Substitutions in an antibody Fv against a FERM domain-containing protein

Target, a FERM domain-containing protein or one domain of it: MTRTETLRVQRYLREKFGNEDFNVKERRPSDGTAEVLLDDEFIGVVYRDEDDGEVSFAFHMTILDMDLPSTS

Starting heavy chain (HC) and light chain (LC), each numbered sequentially: VH: QVQLQQSGAELVKPGASVKISCKASGYTFILVTFNWVKQRPGKGLEWIGQIIPVFDKANYNGKFKGKATLTADKSSSTAYMQFSSLTSEDSAVYFCARDELDRRVDEHYWGQGTTLTVSS VL: DIQMTQTTSSLSASLGDRVSISCRASQDVGIYLNWYQQKPDGTVKLLIHYASNLQSGVPSRFSGSGFGTDYSLTITNLEQEDIATYFCQQDYSFPYTFGAGTKLEIK

Predicted starting complex, target first:
Amino acid sequence: MTRTETLRVQRYLREKFGNEDFNVKERRPSDGTAEVLLDDEFIGVVYRDEDDGEVSFAFHMTILDMDLPSTS
Amino acid sequence: QVQLQQSGAELVKPGASVKISCKASGYTFILVTFNWVKQRPGKGLEWIGQIIPVFDKANYNGKFKGKATLTADKSSSTAYMQFSSLTSEDSAVYFCARDELDRRVDEHYWGQGTTLTVSS
Amino acid sequence: DIQMTQTTSSLSASLGDRVSISCRASQDVGIYLNWYQQKPDGTVKLLIHYASNLQSGVPSRFSGSGFGTDYSLTITNLEQEDIATYFCQQDYSFPYTFGAGTKLEIK
Repeated sequence: MTRTETLRVQRYLREKFGNEDFNVKERRPSDGTAEVLLDDEFIGVVYRDEDDGEVSFAFHMTILDMDLPSTS
Repeated sequence: QVQLQQSGAELVKPGASVKISCKASGYTFILVTFNWVKQRPGKGLEWIGQIIPVFDKANYNGKFKGKATLTADKSSSTAYMQFSSLTSEDSAVYFCARDELDRRVDEHYWGQGTTLTVSS
Repeated sequence: DIQMTQTTSSLSASLGDRVSISCRASQDVGIYLNWYQQKPDGTVKLLIHYASNLQSGVPSRFSGSGFGTDYSLTITNLEQEDIATYFCQQDYSFPYTFGAGTKLEIK
């Protein structure tokens, strides 16, 4: 992902979720990956996919069982 | 302890196909990349390509497009590299290397290598 | 493709010495430069990522420096276990490419 693409994905996430604490950081320009942080905590990865000239961005968040809260 | 275990040495004839496996053991995050590297004596190291299993995406060195096919099985944490139409130029040691996409894990491992011999 | 050049193919040094291995990229690769160690038995491990970041479990006598096109791996207080071939590699753009390696021997 380019720097411009990471900033646009960051803006999308901030607007979509109403949360300015989303940050998207380049991980490696070559493989099209970026880290997604919320309040400086890693929550997932964005991958830039291009298929037949159509570009999309896949966000993957892995929620660990140990991080699941107990029922209130 | 995470280890990468590659399948054993292969002795094959020209024109054959071979499939080399690379299995991660131990605690496994699905947010990984697997890279494949060719090493011939005196030729150094050549990057073949990578697969990102969670996105089911492979990226290839153009030199190996149509020659190598990278796949992965997320449920078994196993990456595969298949070669087709083998020639003597494909005789080499092949490594897999695993890198973590998850910054919470600072790990990088290489497999032990798989020796491929293509002999007429 | 980005060519990675290690002009020194082999180095001889004494135990306790300080050595530096050079690597030059044919274009700017920024921090996207890694160093690998391959032992004589063929085993490979990552030493340095992001040009200067020491990988977990790697002794602090290893260090990386450089940015842009010129990079160095430095080993201080050289030990017997450091007998290996050292490769630089860029992961800035596809295809990823390696230097030809620098073989370190200890006398």

All structures and binding effects here were computed, and none was measured.

1. The substitution was F to L at HC position 55, in CDR-H2, where the ring had packed on target V45, Y47, A58 and H60. The predicted binding verdict was neutral, and the starting design remained the incumbent. Leucine kept Y47 and H60, and HC R104 picked up target L64. A smaller hydrophobic side chain apparently sufficed.

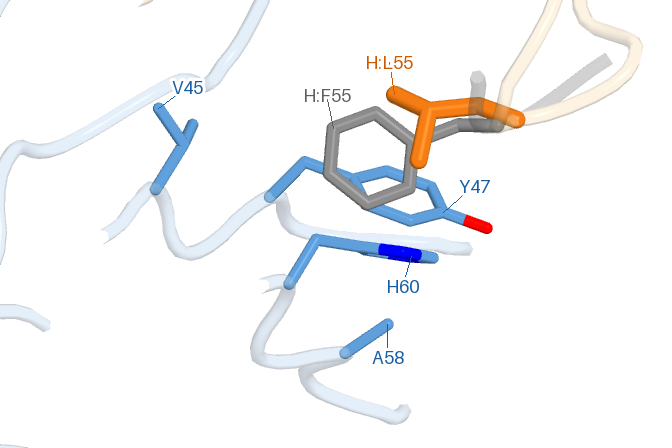
F to L at HC 55 beside target V45, Y47, A58 and H60, with the old side chain gray, the new one orange and target residues blue. Only one of the repeated predictions is pictured each time, with dashes for its possible hydrogen bonds; some don't hold up in repeat predictions, and the text doesn't count them.

2. Four LC substitutions came together: Y to W at position 50, D to S at 91, Y to K at 92 and Y to W at 96. Y50 had hydrogen-bonded to the target R27 backbone, D91 had salt-bridged target R28, and D91, Y92 and Y96 had hydrogen-bonded to target S30. This design was predicted to grip less firmly than the incumbent and was dropped. It could not be placed reliably on the target, so no structural explanation was available.

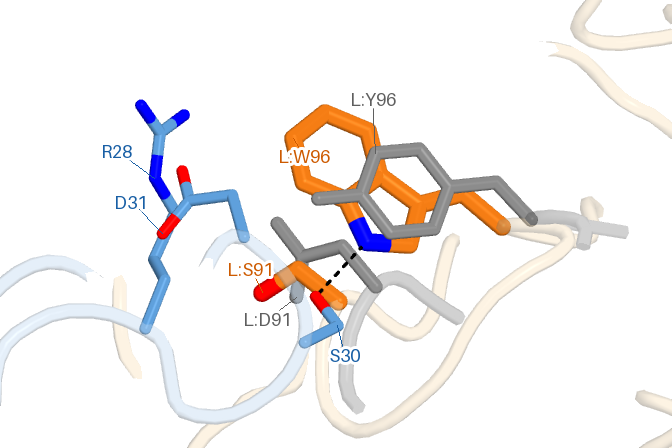
Y to W at LC 96 and D to S at LC 91, with target R28, S30 and D31.

3. F to L at HC position 55 was paired with Y to V at LC position 96. F55 had covered the patch around target Y47, and Y96 had packed on and hydrogen-bonded to target S30. Predicted binding trailed that of the incumbent. L55 retained only Y47, and V96 made no lasting contact. Since L55 alone had been tolerated, the short, nonpolar valine was the likelier cause.

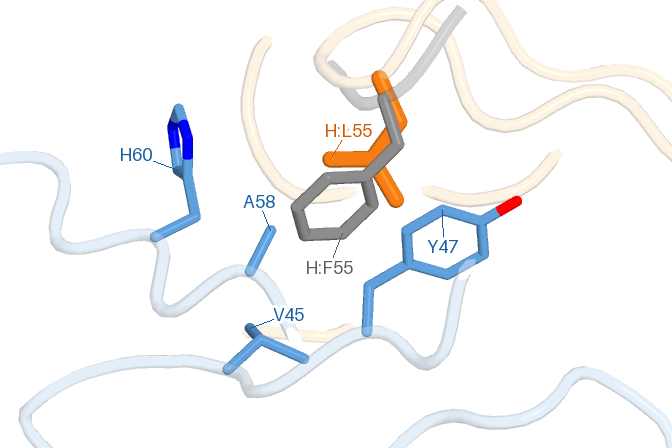
F to L at HC 55, with target V45, Y47, A58 and H60.

4. I to Y at HC position 52 replaced a CDR-H2 residue that had packed on target Y47. The forecast for binding was no change, and the incumbent stayed. Tyrosine kept Y47, added target T33 and hydrogen-bonded to target D31. However, HC F55 lost target V45, and the bond to the target R27 backbone passed from LC Y50 to LC Y32. Gains and losses may have cancelled.

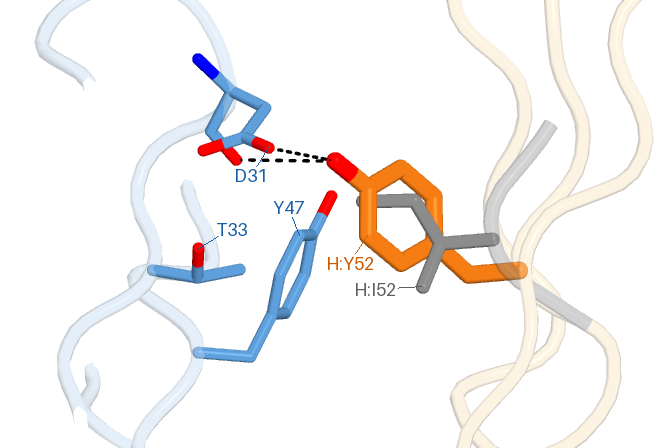
I to Y at HC 52, with target D31, T33 and Y47.

5. E to D at HC position 100 shortened a CDR-H3 residue whose backbone had hydrogen-bonded to target R27. The computed verdict was neutral, and the substitution was not kept. Aspartate preserved both the charge and the bond, which did not directly involve the side chain.

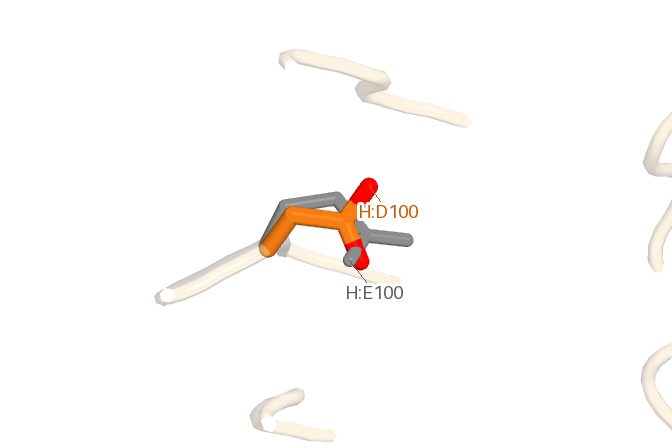
E to D at HC 100, with no target residue near enough to draw.

6. F to I at HC position 29 came with S to K at LC position 93. The old residues had only grazed target L64 and S30, respectively. The design was expected to hold as firmly as the incumbent, which stayed. I29 had no persistent contact and K93 still just brushed S30, suggesting that both positions were peripheral.

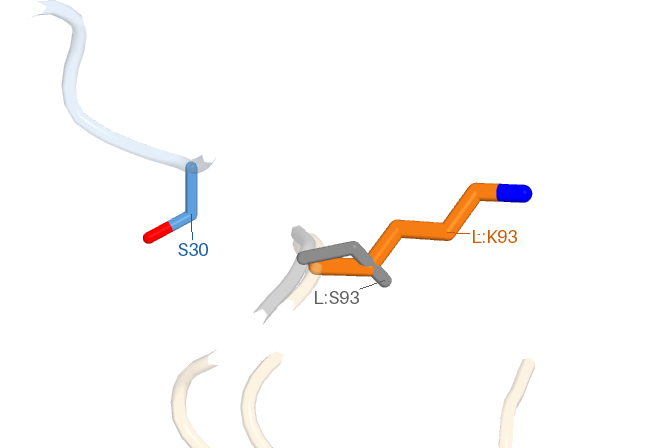
S to K at LC 93, with target S30.

7. The substitution was R to S at HC position 103, in CDR-H3. Arginine had packed on target E35, L37 and F42 and salt-bridged E35, while lying near the positive target K25. Predicted binding surpassed that of the incumbent, and this design replaced it. Serine hydrogen-bonded to E35 through both backbone and side chain. Keeping a polar link to E35 without repulsion from K25 probably outweighed the lost packing and salt bridge.

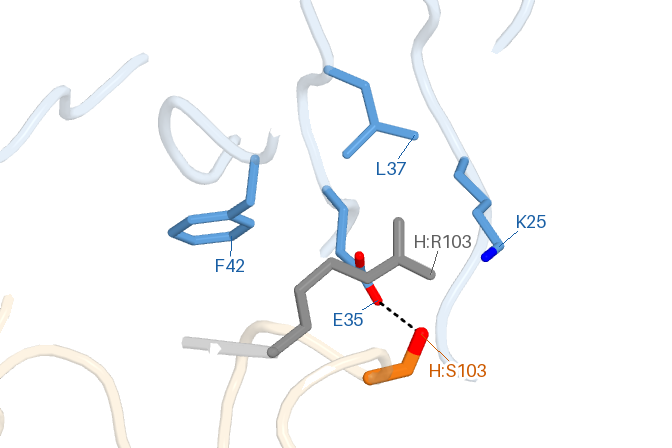
R to S at HC 103, with target K25, E35, L37 and F42.

8. L to Y at HC position 31, in CDR-H1, came with R to S at HC position 104. Both old residues had packed on target F42. The forecast was improved binding, and both substitutions were carried forward. Y31 packed on target F42, V45, H60 and T62 and hydrogen-bonded to the backbones and side chains of the last two. S104 made no regular contact, while HC S103 gained a hydrogen bond to target K25. A ring with a polar tip seemed well suited to this mixed surface, although neither substitution was tested alone.

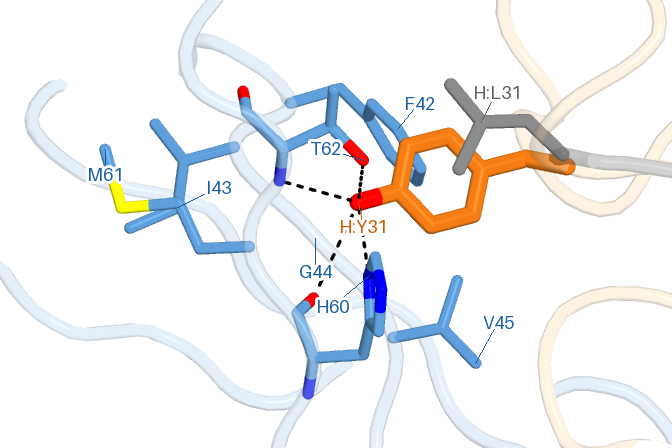
L to Y at HC 31, with target F42, I43, G44, V45, H60, M61 and T62.

9. The HC took F to L at position 29 and E to S at 100, and the LC took Y to D at 92 and Y to K at 96. F29 had lacked a stable contact, E100 had bonded through its backbone to target R27, Y92 had engaged target P29 and S30, and Y96 had engaged S30. The predicted verdict was favorable, and all four entered the incumbent. K96 kept a hydrogen bond to S30 and salt-bridged target D31, despite lying near target R28. The S100 backbone bonded to both R27 and R28, and HC Q50 reached the D31 backbone. L29 stayed out of contact, D92 only skimmed the target, HC D99 traded its R28 salt bridge for packing, and HC L101 left R27. The new polar contacts plausibly outweighed the losses, but credit could not be divided.

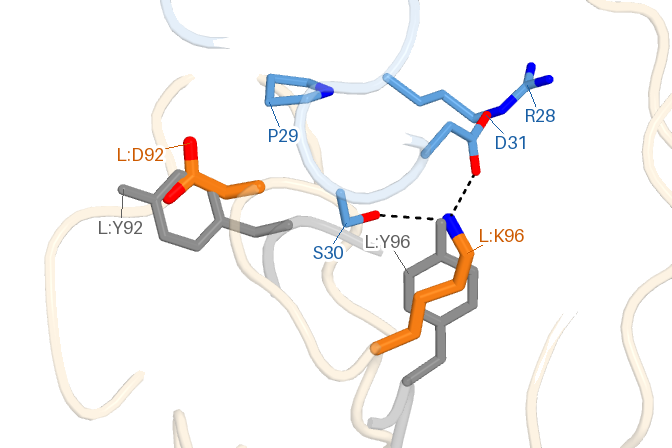
Y to K at LC 96 and Y to D at LC 92, with target R28, P29, S30 and D31.

10. Q to E at HC position 50 accompanied K to Y at LC position 96. Q50 had bonded to the target D31 backbone, and K96 had salt-bridged D31 and bonded to target S30. The modelled grip was less firm than the incumbent's, and the pair was discarded. E50 salt-bridged target R28 but pressed against D31, Y96 hydrogen-bonded to R28 and S30, and HC S100 lost its backbone bonds. Giving D31 an acidic neighbor while removing its basic partner was a likely cost.

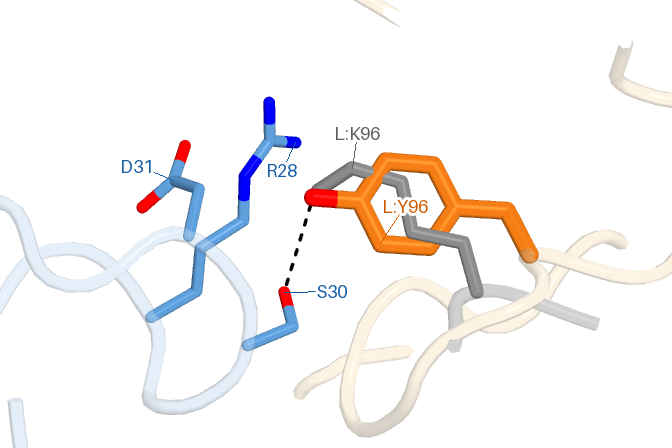
K to Y at LC 96, with target R28, S30 and D31.

11. The substitutions were I to Y at HC position 52, D to Y at HC 102, S to Y at HC 103 and D to M at LC 91. I52 had packed on target Y47, D102 on target F42, and S103 had bonded to target E35. D91 had engaged target R28 and S30. Predicted binding fell far behind that of the incumbent. The pose shifted, with Y52 on target T33 and Y102 on E35 and F42, while Y103 and M91 made only glancing contact. HC K57 lost its salt bridge to target D49. Added bulk and lost hydrogen bonds at HC 103 and LC 91 may have unseated the binder.

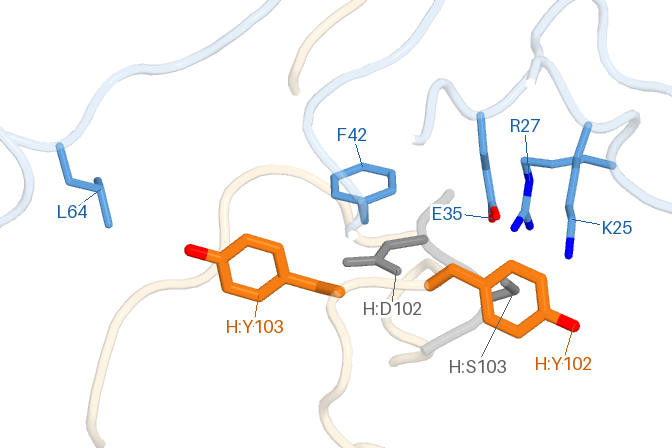
D to Y at HC 102 and S to Y at HC 103, with target K25, R27, E35, F42 and L64.

12. The HC took Y to T at position 31, F to D at 55 and N to K at 59, with F to L at LC 94. Y31 and F55 had covered the surface around target V45 and H60, N59 had hydrogen-bonded to target Y47, and F94 had grazed target S30. The forecast was severely impaired binding, and the incumbent stayed. T31 touched only V45 and D55 only Y47, while K59 packed on target D31 and L94 on target P29. Stripping both rings from a largely hydrophobic patch, and putting a charge there, probably explained much of the drop.

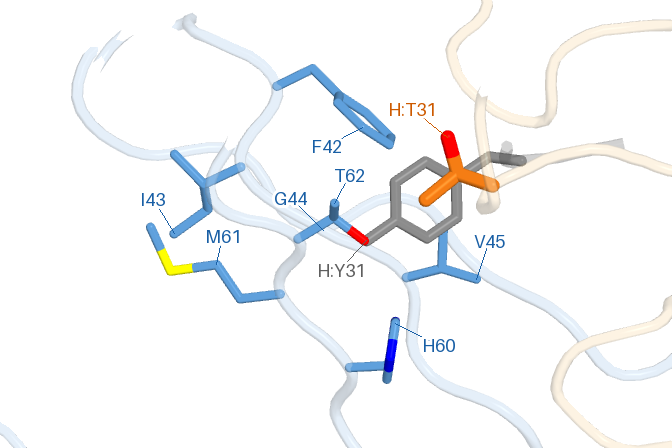
Y to T at HC 31, with target F42, I43, G44, V45, H60, M61 and T62.

13. V to A at HC position 105 trimmed a CDR-H3 residue that had just brushed target R27. The predicted verdict was neutral, and valine was retained. Alanine made no lasting contact, so the original touch probably contributed little.

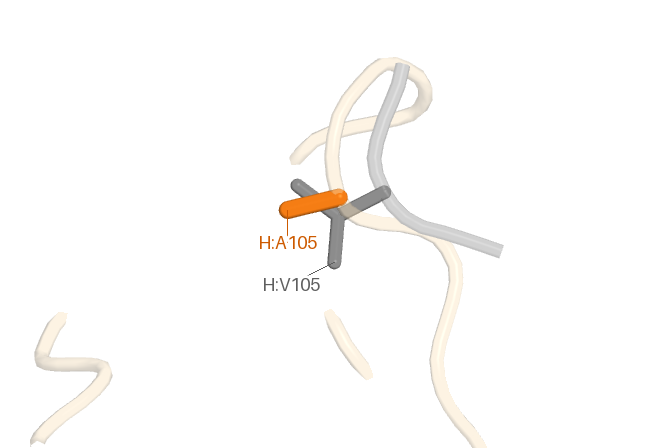
V to A at HC 105, with no target residue near enough to draw.

14. I to E at HC position 30 was paired with F to W at LC position 94. I30 had packed on target T62, and F94 had skimmed target S30. The computed grip matched that of the incumbent, which stayed. E30 packed on T62 and added a hydrogen bond, but HC Y31 lost its own packing there, perhaps an even exchange. W94 remained marginal.

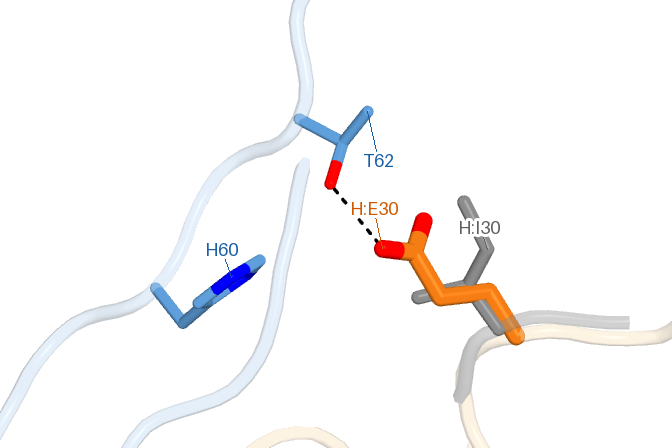
I to E at HC 30, with target H60 and T62.

15. Y to L at HC position 31 came with Y to A at LC position 50. Y31 had spanned target F42, V45, H60 and T62, and Y50 had packed on target R27 and bonded to its backbone. Predicted binding trailed that of the incumbent, so both tyrosines stayed. L31 reached only F42, and A50 lost touch with the target. Neither replacement had a ring or hydroxyl, and either loss could have mattered.

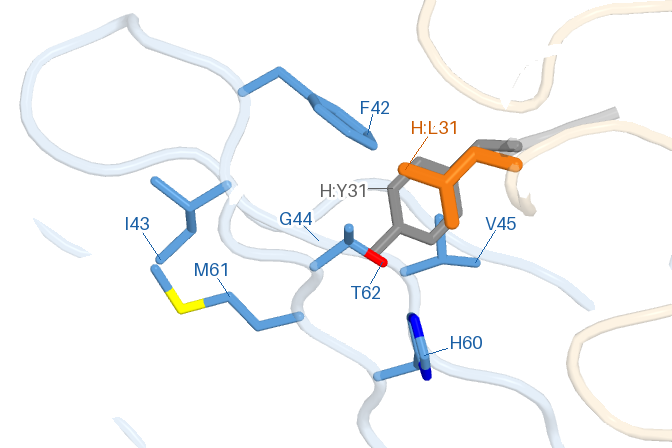
Y to L at HC 31, with target F42, I43, G44, V45, H60, M61 and T62.

16. The HC substitutions were T to Q at position 33 and K to M at 57. T33 had grazed target R28 and D31, and K57 had packed on target Y47 and salt-bridged target D49. The forecast was no change in binding, and neither was kept. The pose shifted, with Q33 brushing target R27 and M57 packing on target T33 and Y47. New packing may have compensated for the salt bridge.

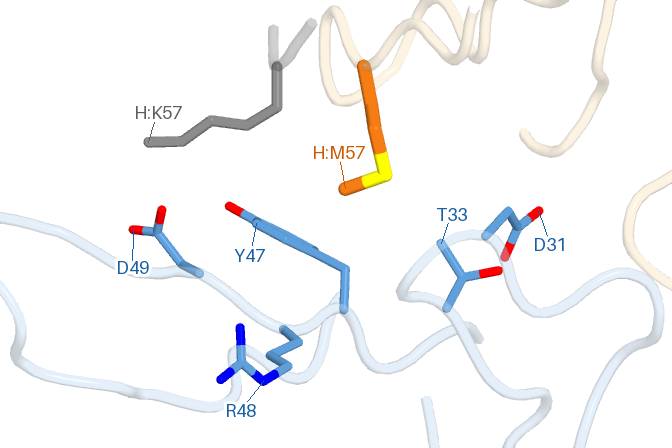
K to M at HC 57, with target D31, T33, Y47, R48 and D49.

17. The HC took D to E at position 99, S to N at 100 and V to A at 105, with D to Y at LC 92. D99 had packed on target R28, and the S100 backbone had bonded to target R27 and R28. V105 and D92 had made only light contact. The predicted verdict was unfavorable, and the design was set aside. E99 salt-bridged both arginines and Y92 regained target P29 and S30, but N100 only grazed R27, and HC Q50 and LC Y50 lost their bonds to the target backbone. Those losses may have outweighed the salt bridges, since A105 alone had been neutral.

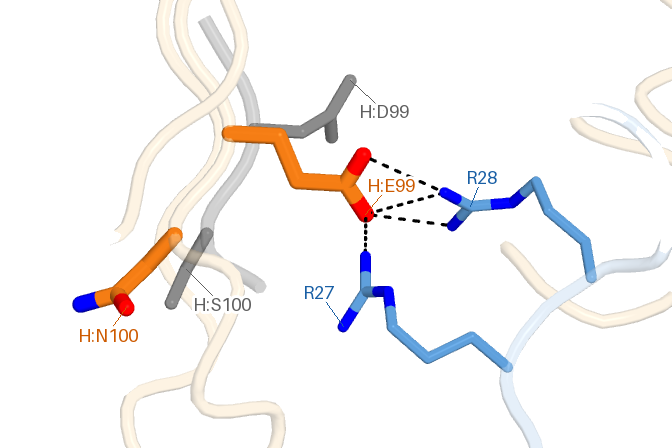
D to E at HC 99 and S to N at HC 100, with target R27 and R28.

18. The substitutions were Y to S at HC position 31, D to I at HC 99, Y to D at LC 32 and S to R at LC 93. Y31 had engaged target F42, V45, H60 and T62, D99 had packed on target R28, Y32 on target P29, and S93 had grazed target S30. The expected grip was less firm than that of the incumbent, which stayed. S31 kept only F42, I99 lost contact, D32 packed on R28 and R93 skimmed P29. Losing Y31 was again a plausible cause, though not an isolated one.

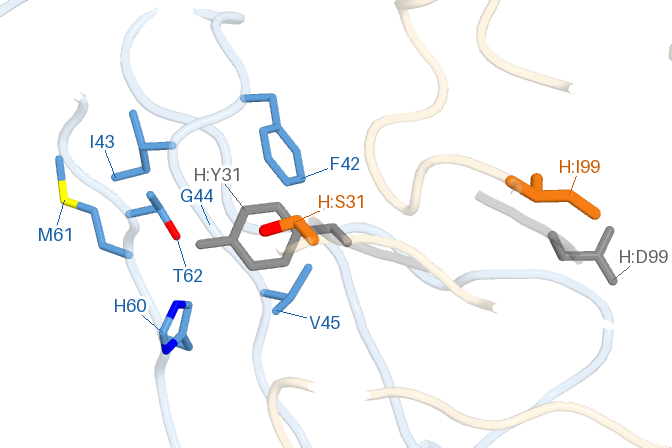
Y to S at HC 31 and D to I at HC 99, with target F42, I43, G44, V45, H60, M61 and T62.

Design 9 was the best overall, with a confidently modelled interface and predicted binding far better than at the start. It carried HC L29, Y31, S100, S103 and S104, and LC D92 and K96.

Final sequence: VH: QVQLQQSGAELVKPGASVKISCKASGYTLIYVTFNWVKQRPGKGLEWIGQIIPVFDKANYNGKFKGKATLTADKSSSTAYMQFSSLTSEDSAVYFCARDSLDSSVDEHYWGQGTTLTVSS VL: DIQMTQTTSSLSASLGDRVSISCRASQDVGIYLNWYQQKPDGTVKLLIHYASNLQSGVPSRFSGSGFGTDYSLTITNLEQEDIATYFCQQDDSFPKTFGAGTKLEIK

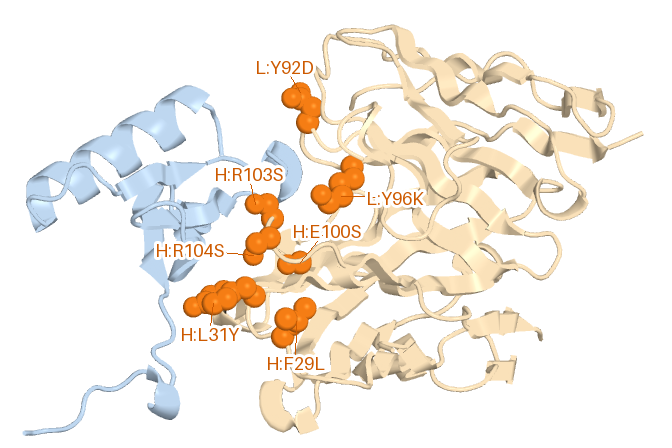
The final complex, with the target pale blue, the binder pale orange and side chains that differ from the start as orange spheres.

On the target's strands, the predictions favored tyrosine at HC 31, packing on F42 and V45 and hydrogen-bonding to H60 and T62. Every design that removed it fared worse, though always with other substitutions. Nearby, they favored a hydrophobic residue at HC 55, with leucine tolerated in place of phenylalanine. Between target K25 and E35, they preferred a small, neutral serine at HC 103 to arginine, the only gain traced to a single substitution.

Along target R27 to D31, the predictions favored a hydrogen-bond network from HC Q50 and S100 and LC Y50, D91 and K96, with the lysine also pairing with D31. The combinations they disfavored put an acid beside D31 or at HC 55, bulk at HC 103, or a short nonpolar residue at LC 96. Extra salt bridges to the target's arginines brought no predicted benefit in designs that also lost backbone hydrogen bonds.